Shaping a two-helix minibinder against an alanine-rich helical surface

The target here is a DUF1330 domain-containing protein from unclassified Paracoccaceae, and the site on it poses a problem of scale. Much of the surface is helical and lined with alanines, which offer greasy contact but little relief to grip. Around them lie a methionine, a cysteine and a rim of charged and polar side chains. A binder has to fit closely against the small residues while satisfying, or at least not offending, the charges. The structures and the outcomes below are all a model's reading of the interface; nothing has been measured at the bench.

The target chain reads: MSKVVCIVTYKEITDQAKLAAYAAMAPATVEKYGGQFLARGYPVALRESGQQERTVVGIWESIDVALQWYESPEYKECLEVLGDGALHDIKFLDHI

The binder that serves as the first baseline is an 83-residue minibinder: DEEDEEEDEAILELLKEFADKILETADKIKPKVSPETYKKIIKFIVDLYEFLVQEYKFDENGLKEALETLSSIMDSMVAKILQ

In silico complex, binder last:
């Protein structure tokens, strides 16, 4: 089973405090469920239609493990804290 | 294993408490400062938090003490703003 890469961008930030509270809790849930961060932060360079959006890239042993994290009680609590504070785009791709 | 699970739960609870502290602090200062100042304060707290987590990622007790210190600084800042 191939590893998967999870790419998250944070769009339409409407409540900086909710996003901050989410960001305080969420990384530990990734690590608890076996995810590893490859990159985390704001772009250091932009090209074409690139946006200055906080972006997180993680890697997981498989899509099943990644979705176990996403659907975990711990991560669902993080999503409740985030609420409507930001719209984020989450994608999982097969790692080559 | 069971020891790792107990430490994971302790760290998650610590981070949840800090997340609640961020929300509490934000609620208290938002009506008292300009929107620009509010964003700067929240960004400063998050930047310092991320730095501390990275510096103490292998030192749970050190992280706990650092976050308690940051929380105390946040309380002092709130008290100053509300004067």
């Amino acid at each position: 089973m191939s590893k998967v890469v999870c790419i998250v961008t944070y769009k339409e930030i409407t409540d900086q405090a909710k996003l901050a509270a989410y960001a305080a809790m969420a990384p530990a849930t990734v690590e608890k469920y076996g995810g590893q961060f490859l990159a985390r932060g704001y772009p250091v360079a932009l090209r074409e239609s690139g946006q200055q959006e906080r972006t997180v890239v993680g890697i997981w042993e498989s899509i099943d493990v990644a979705l176990q994290w996403y659907e975990s009680p711990e991560y669902k609590e993080c999503l409740e804290v985030l609420g409507d504070g930001a719209l984020h785009d989450i994608k999982f791709l097969d790692h080559i | 294993d069971e020891e790792d699970e107990e430490e994971d739960e302790a760290i998650l609870e610590l981070l949840k408490e800090f997340a609640d502290k961020i929300l509490e602090t934000a609620d208290k200062i938002k009506p008292k400062v300009s929107p620009e100042t509010y964003k700067k304060i929240i960004k400063f707290i998050v930047d310092l938090y991320e730095f501390l987590v990275q510096e103490y990622k292998f030192d749970e007790n050190g992280l706990k003490e650092a976050l308690e210190t940051l929380s105390s600084i946040m309380d002092s800042m709130v008290a100053k703003i509300l004067q």

Two of its helices face the target. On the first, Leu12 lies against target Ala28, Lys16 pairs with target Glu77 and covers Met25, and Ala19, Ile22 and Leu23 line the alanine surface. On the second, Lys39, Ile42 and Val46 continue the contact from target Gln16 to Ala20, Tyr49 hydrogen-bonds to the backbone of target Ala24, and Glu50 forms a salt bridge with target Arg54.

The first variant carries two changes on helix 1, Ile22 to Leu and Ala26 to Val. In the baseline, Ile22 rests on target Ala20 and Ala26 only grazes target Ala17. Engineered into the baseline, the pair is predicted to loosen binding to the target severely. The model no longer settles on a clear arrangement, so no new contacts can be read. One possibility is that the altered side-chain shapes suit the closely packed surface poorly, but the two changes cannot be separated.

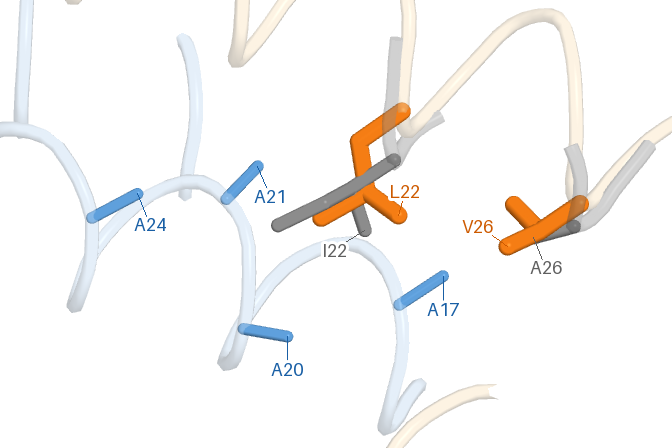
Binder Ile22 to Leu and Ala26 to Val, with the old side chains in gray, the new ones in orange and target residues Ala17, Ala20, Ala21 and Ala24 in blue. In every panel, a dashed line is a polar contact in that particular model; the text counts only contacts that most of the models share.

The next variant changes Lys39 to Asp on helix 2, where the lysine lies along target Gln16. With this change, the binder is predicted to bind the target just as before, and the baseline stands. Aspartate makes no lasting contact with the target, which suggests that the lysine's contact contributes little.

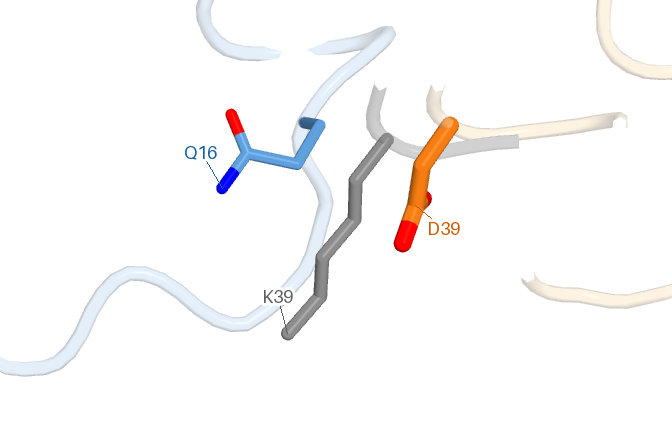
Binder Lys39 to Asp beside target Gln16.

Lys16 to Val and Leu23 to Gln come together in the following variant. The lysine holds target Glu77 and covers Met25; the leucine covers target Ala17, Lys18 and Ala21. After these changes, the predicted affinity for the target is far lower, and the baseline is kept. The interface is no longer clearly resolved. Valine cannot replace the lysine's charge, and glutamine puts a polar group on a greasy patch, so either change could plausibly contribute.

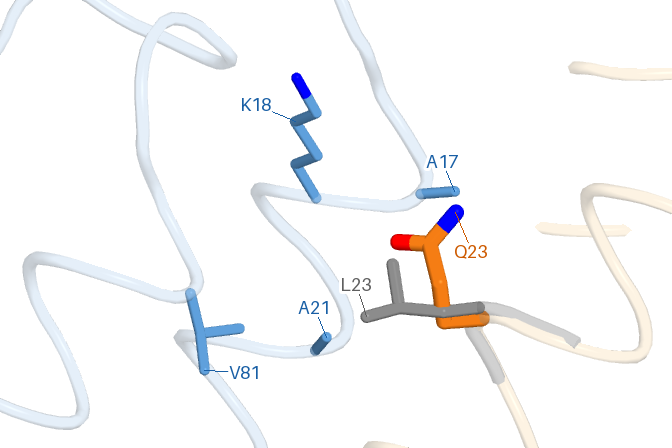
Binder Leu23 to Gln, laid onto the earlier design's pose, near target Ala17, Lys18, Ala21 and Val81.

Another pair exchanges Leu23 and Ile42 for methionine. Leu23 covers the same three target residues as before, while Ile42 sits on target Gln16 and Ala17. The predicted outcome of Leu23 to Met with Ile42 to Met for engagement of the target is a loss, so neither change is retained. Both methionines keep the listed contacts of the residues they replace, and those contacts therefore do not explain the result.

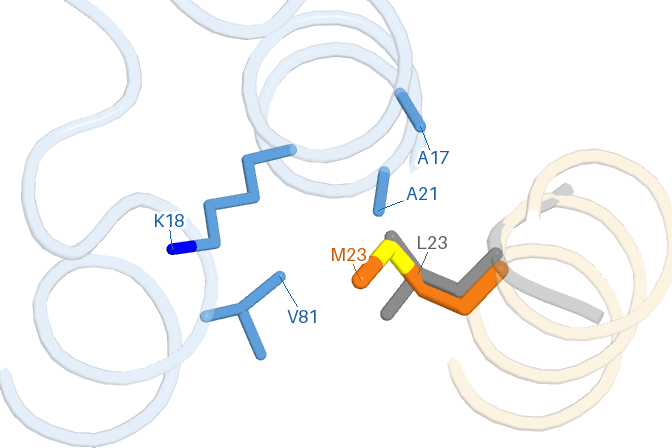
Binder Leu23 to Met, from the paired variant, near target Ala17, Lys18, Ala21 and Val81.

Leu12 to Gln is then combined with Glu50 to Lys. Leu12 lies on target Ala28, and Glu50 is salt-bridged to target Arg54. Swapped into the baseline, the two changes are predicted to impair binding to the target, and they are set aside. Gln12 only brushes target Ala28, Thr29 and Glu74, while Lys50 places a positive charge near Arg54. Weaker greasy contact and charge repulsion are both reasonable suspects.

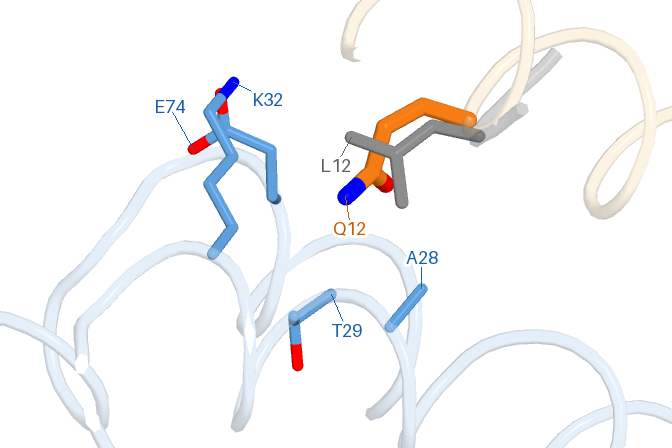
Binder Leu12 to Gln near target Ala28, Thr29, Lys32 and Glu74.

Leu23 to Met is also tried alone, replacing the leucine that covers target Ala17, Lys18 and Ala21. Engineered into the baseline, this single change is predicted to loosen binding to the target, and leucine remains. The methionine touches the same three residues, so the contacts again offer no explanation. The result does show that this change is unfavorable in the model without any help from position 42.

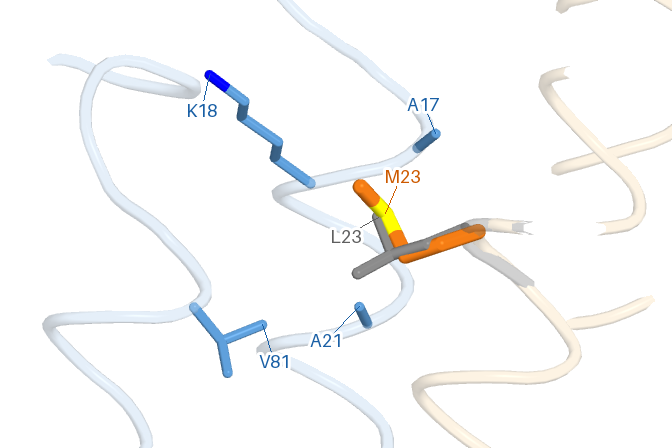
The single change of binder Leu23 to Met, with target Ala17, Lys18, Ala21 and Val81.

The next pair is Ala19 to Ile and Glu50 to Tyr. Ala19 nestles against target Ala21 and Met25; Glu50 again bridges to target Arg54. With both changes, the binder is predicted to bind the target much less avidly, and the baseline is unchanged. No dependable arrangement emerges. Isoleucine may be too bulky for the space alanine fills, and tyrosine lacks glutamate's negative charge, but the pair does not say which matters more.

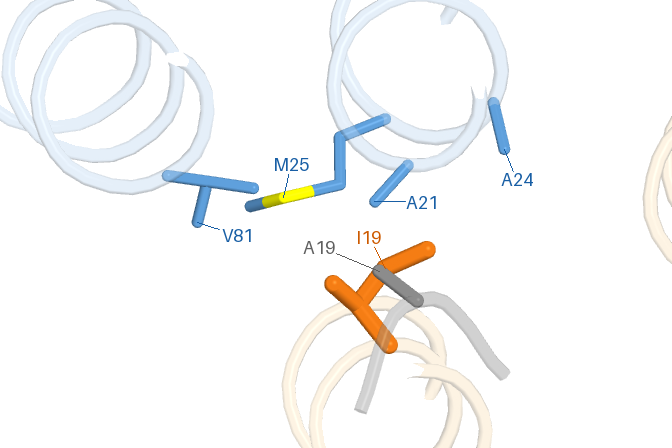
Binder Ala19 to Ile near target Ala21, Ala24, Met25 and Val81.

Asp8 to Leu is paired with Glu50 to Ala. Asp8 makes only marginal contact with target Lys32, and Glu50 carries the salt bridge to Arg54. After these changes, the predicted affinity for the target is much lower, and both original residues stay. The interface is left unresolved. Both changes remove a negative charge close to a positive target residue, which may be part of the cause.

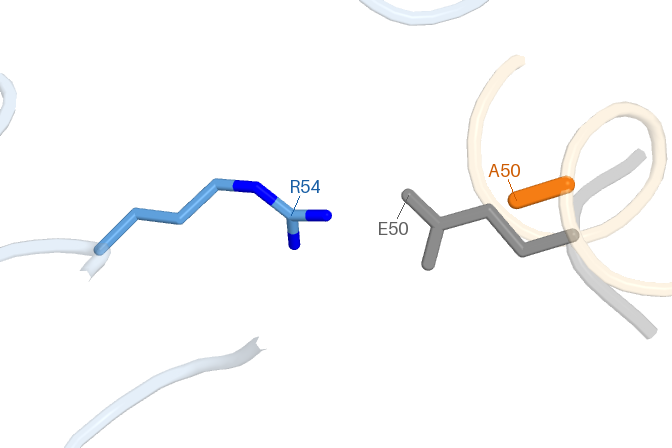
Binder Glu50 to Ala, laid onto the earlier design's pose, near target Arg54.

Leu12 to Ala and Glu50 to Arg follow, altering the contact with target Ala28 and the salt bridge with target Arg54. The predicted outcome of this pair for engagement of the target is a heavy loss, and the baseline holds. The model gives no clear interface to inspect. Alanine offers less greasy surface than leucine, and arginine would set like charge against like, though their shares remain unknown.

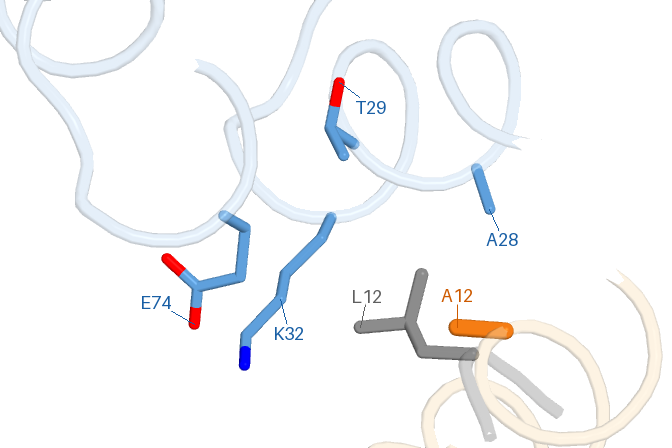
Binder Leu12 to Ala near target Ala28, Thr29, Lys32 and Glu74.

A further pair consists of Ala19 to Glu and Tyr49 to Trp. Ala19 contacts target Ala21 and Met25, while Tyr49 covers target Ala24 and hydrogen-bonds to its backbone. Swapped into the baseline, the pair is predicted to impair binding to the target greatly, and it is not adopted. The new interface cannot be read with confidence. A charged, larger side chain among greasy neighbors is a likely difficulty, but the tryptophan may also contribute.

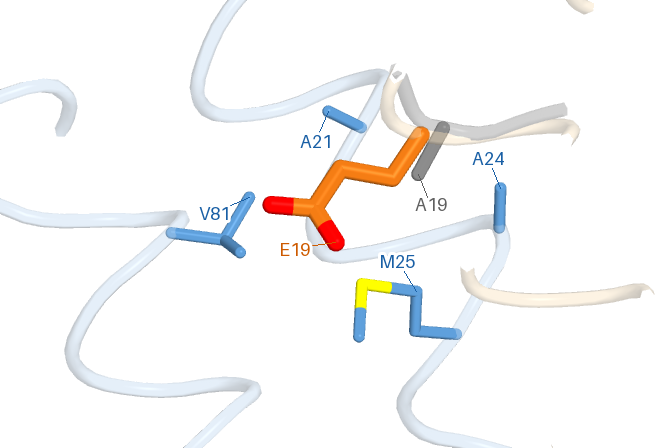
Binder Ala19 to Glu, laid onto the earlier design's pose, near target Ala21, Ala24, Met25 and Val81.

On helix 2, Ile42 to Leu is joined with Lys43 to Glu. Ile42 covers target Gln16 and Ala17; Lys43 has no steady partner on the target. Engineered into the baseline, the two changes are predicted to tighten binding to the target, and both are carried forward in a new baseline. Leu42 keeps its predecessor's contacts, Glu43 lightly touches target Gln16 and Tyr42, and binder Leu23 loses contact with target Lys18. These modest shifts do not clearly explain the gain, which belongs to the pair.

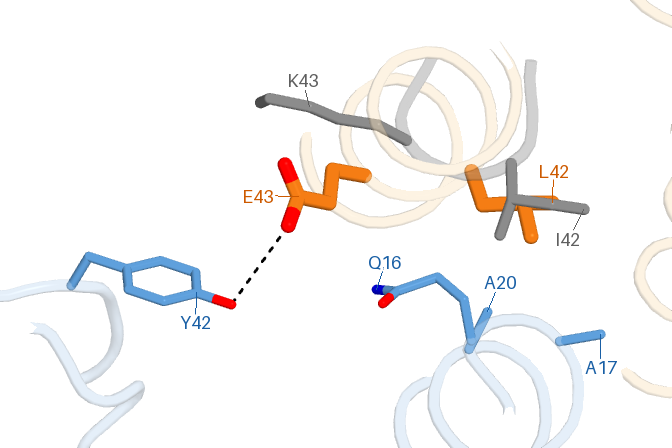
Binder Ile42 to Leu and Lys43 to Glu near target Gln16, Ala17, Ala20 and Tyr42.

The same positions are changed again, Leu42 to Ala and Glu43 to Val. Leu42 covers target Gln16 and Ala17, and Glu43 lightly touches Gln16 and Tyr42. With these changes, the binder is predicted to bind the target far less avidly, and the baseline keeps Leu42 and Glu43. Ala42 retains only Gln16, and Val43 just reaches it. Elsewhere, binder Leu23 regains target Lys18, while Lys30 and Tyr38 form a salt bridge and a hydrogen bond, respectively, with target Asp15. Lost greasy surface at position 42 may outweigh these additions.

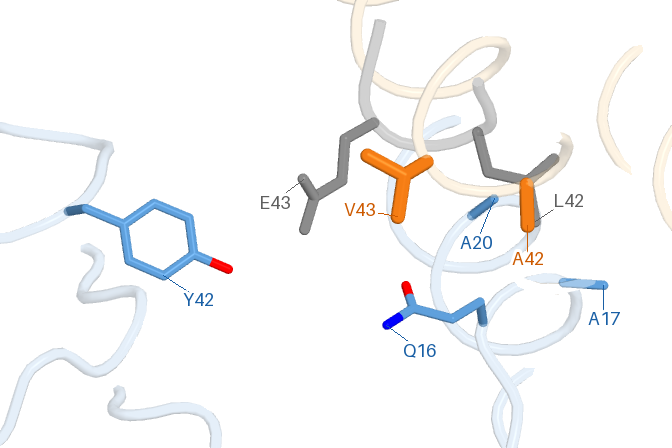
Binder Leu42 to Ala and Glu43 to Val near target Gln16, Ala17, Ala20 and Tyr42.

Tyr38 to Lys is a single change on helix 2, at a residue that lightly touches target Gln16 and Ala17. After it, the predicted affinity for the target is far lower, and tyrosine stays. No trustworthy arrangement remains. The tyrosine's slight contacts do not account for so large an effect, though replacing an aromatic ring with a charged chain is a substantial chemical change.

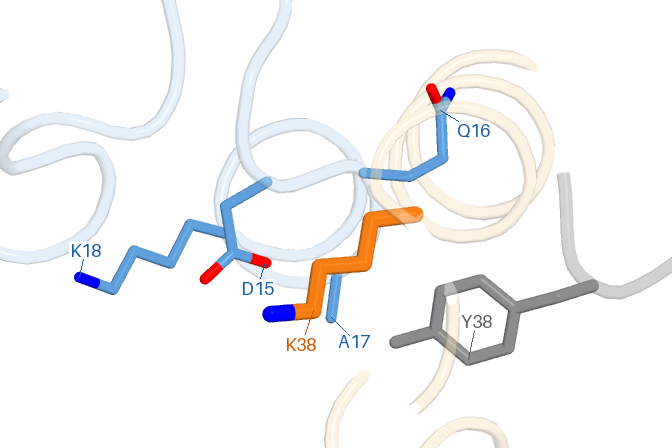
Binder Tyr38 to Lys, laid onto the earlier design's pose, near target Asp15, Gln16, Ala17 and Lys18.

Position 12 is revisited with Leu12 to Phe. In the current baseline, the leucine touches target Ala28 and Lys32. The predicted outcome of this change for engagement of the target is a large improvement, and Phe12 enters the baseline. The phenylalanine now contacts target Met25, Thr29, Glu74 and Cys78. Its larger, aromatic surface probably fills this part of the site more fully than leucine does.

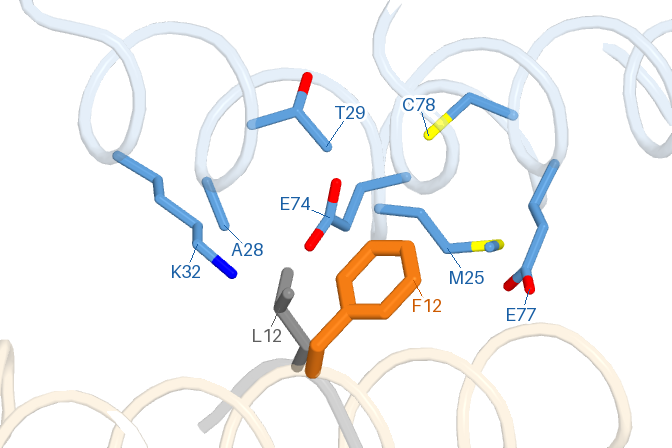
Binder Leu12 to Phe near target Met25, Ala28, Thr29, Lys32, Glu74, Glu77 and Cys78.

Ile22 to Tyr and Ala26 to Lys are made together on helix 1. Ile22 covers target Ala20 and Ala21, and Ala26 grazes Ala17. Swapped into the baseline, they are predicted to impair binding to the target strongly, and neither is kept. Tyr22 touches target Ala17 and Ala20, Lys26 lies on Ala17, and Leu23 gains Lys18. Meanwhile, binder Lys39 loses Gln16, and Leu42 loses both Gln16 and Ala17. The bulkier side chains may push helix 2 away from the target.

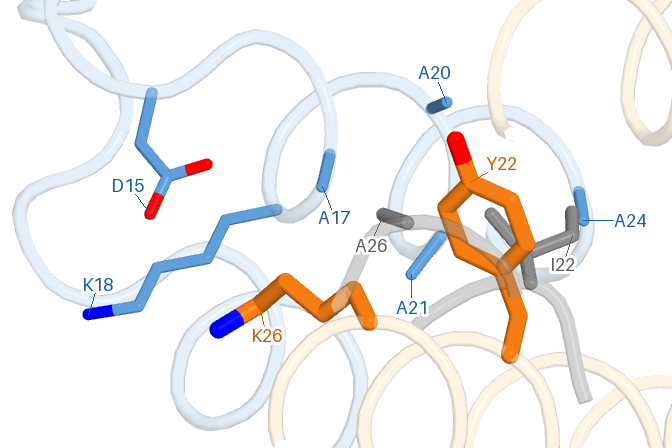
Binder Ile22 to Tyr and Ala26 to Lys near target Asp15, Ala17, Lys18, Ala20, Ala21 and Ala24.

Gln54 to Asp alters a helix 2 residue with no steady target contact. Engineered into the baseline, the change is predicted to preserve binding to the target, and glutamine is retained. Asp54 forms a salt bridge with target Arg40, and binder Asp8 gains contact with target Lys32. The opposite charges suit each other, but the added pairing brings no predicted benefit overall.

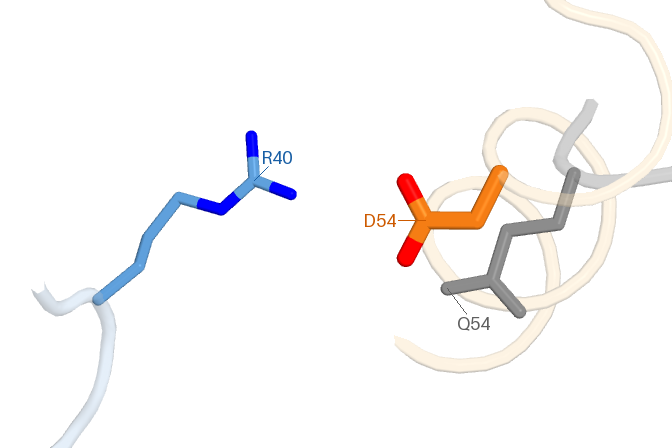
Binder Gln54 to Asp near target Arg40.

Leu23 to Phe tests an aromatic residue where leucine covers target Ala17 and Ala21. With this change, the binder is predicted to bind the target just as before, so the baseline keeps leucine. Phe23 reaches Lys18 and Val81 as well, and binder Asp8 gains Lys32. The extra contact appears to be offset by something the contacts do not reveal.

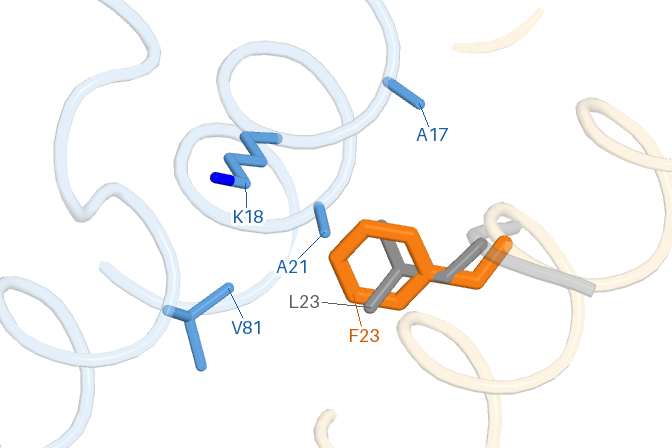
Binder Leu23 to Phe near target Ala17, Lys18, Ala21 and Val81.

Ala26 to Glu is made alone, at the position that grazes target Ala17. After it, the predicted affinity for the target is lower, and alanine remains. Glu26 lies on Ala17 but brings its negative charge near target Asp15. That repulsion is a plausible cost, even though binder Asp8 gains Lys32 and Leu23 gains Lys18.

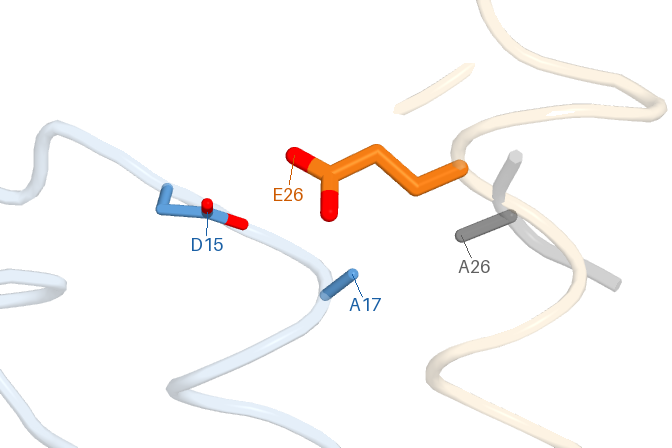
Binder Ala26 to Glu near target Asp15 and Ala17.

Glu43 to Arg replaces the glutamate that lightly touches target Gln16 and Tyr42. The predicted outcome of this change for engagement of the target is a loss, and the glutamate stays. Arg43 lies more fully against Tyr42, so contact alone does not explain the result; the reversed charge may suit these surroundings less well.

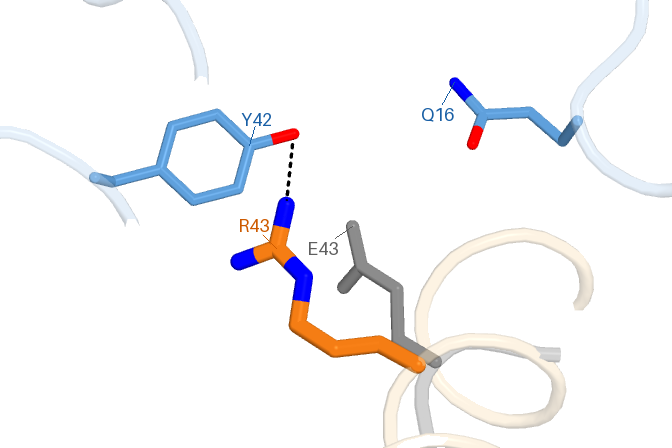
Binder Glu43 to Arg near target Gln16 and Tyr42.

The overall best is therefore the baseline carrying Leu12 to Phe, Ile42 to Leu and Lys43 to Glu, which is predicted to bind far better than the starting design: DEEDEEEDEAIFELLKEFADKILETADKIKPKVSPETYKKILEFIVDLYEFLVQEYKFDENGLKEALETLSSIMDSMVAKILQ

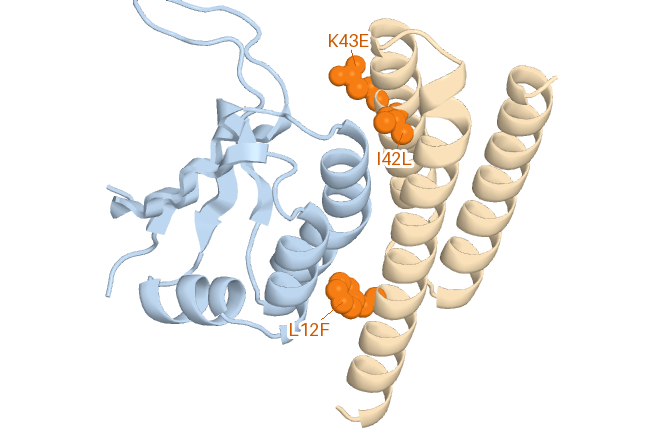
The whole final complex, with the target in pale blue, the binder in pale orange and the side chains that differ from the start shown as orange spheres.

Taken together, the predictions favor a binder that meets this target with a broad greasy face and a few well-placed polar groups. Position 12 gives the clearest lesson: a large aromatic side chain is favored beside target Met25, Thr29, Glu74 and Cys78, whereas the glutamine and alanine variants, each tested with a change at position 50, fare worse. Along the alanines, the best design keeps Ala19, Ile22, Leu23 and Val46. Small Ala19 seems worth preserving, although its replacements were never tested alone. At position 23, leucine and phenylalanine are predicted to perform alike, while methionine is worse. Ala26 is best left small and uncharged, with glutamate there the one isolated loss.

On helix 2, Leu42 is favored in company with Glu43, and arginine at 43 is a loss on its own. Tyr38 deserves protection despite its slight contacts, and Tyr49 is a sensible residue to keep for its hydrogen bond to the backbone of target Ala24. Lys16 suits target Glu77 by charge. Glu50 is more tentative: every variant that replaces it is predicted to do worse, but always alongside another change, and its salt bridge is not among the main contacts of the best design. What the predictions advise avoiding is bulk or charge pressed against the alanines, and like charges brought together. They also caution against counting contacts as gains in themselves, since a new salt bridge at position 54 and a wider reach at position 23 leave predicted binding unchanged.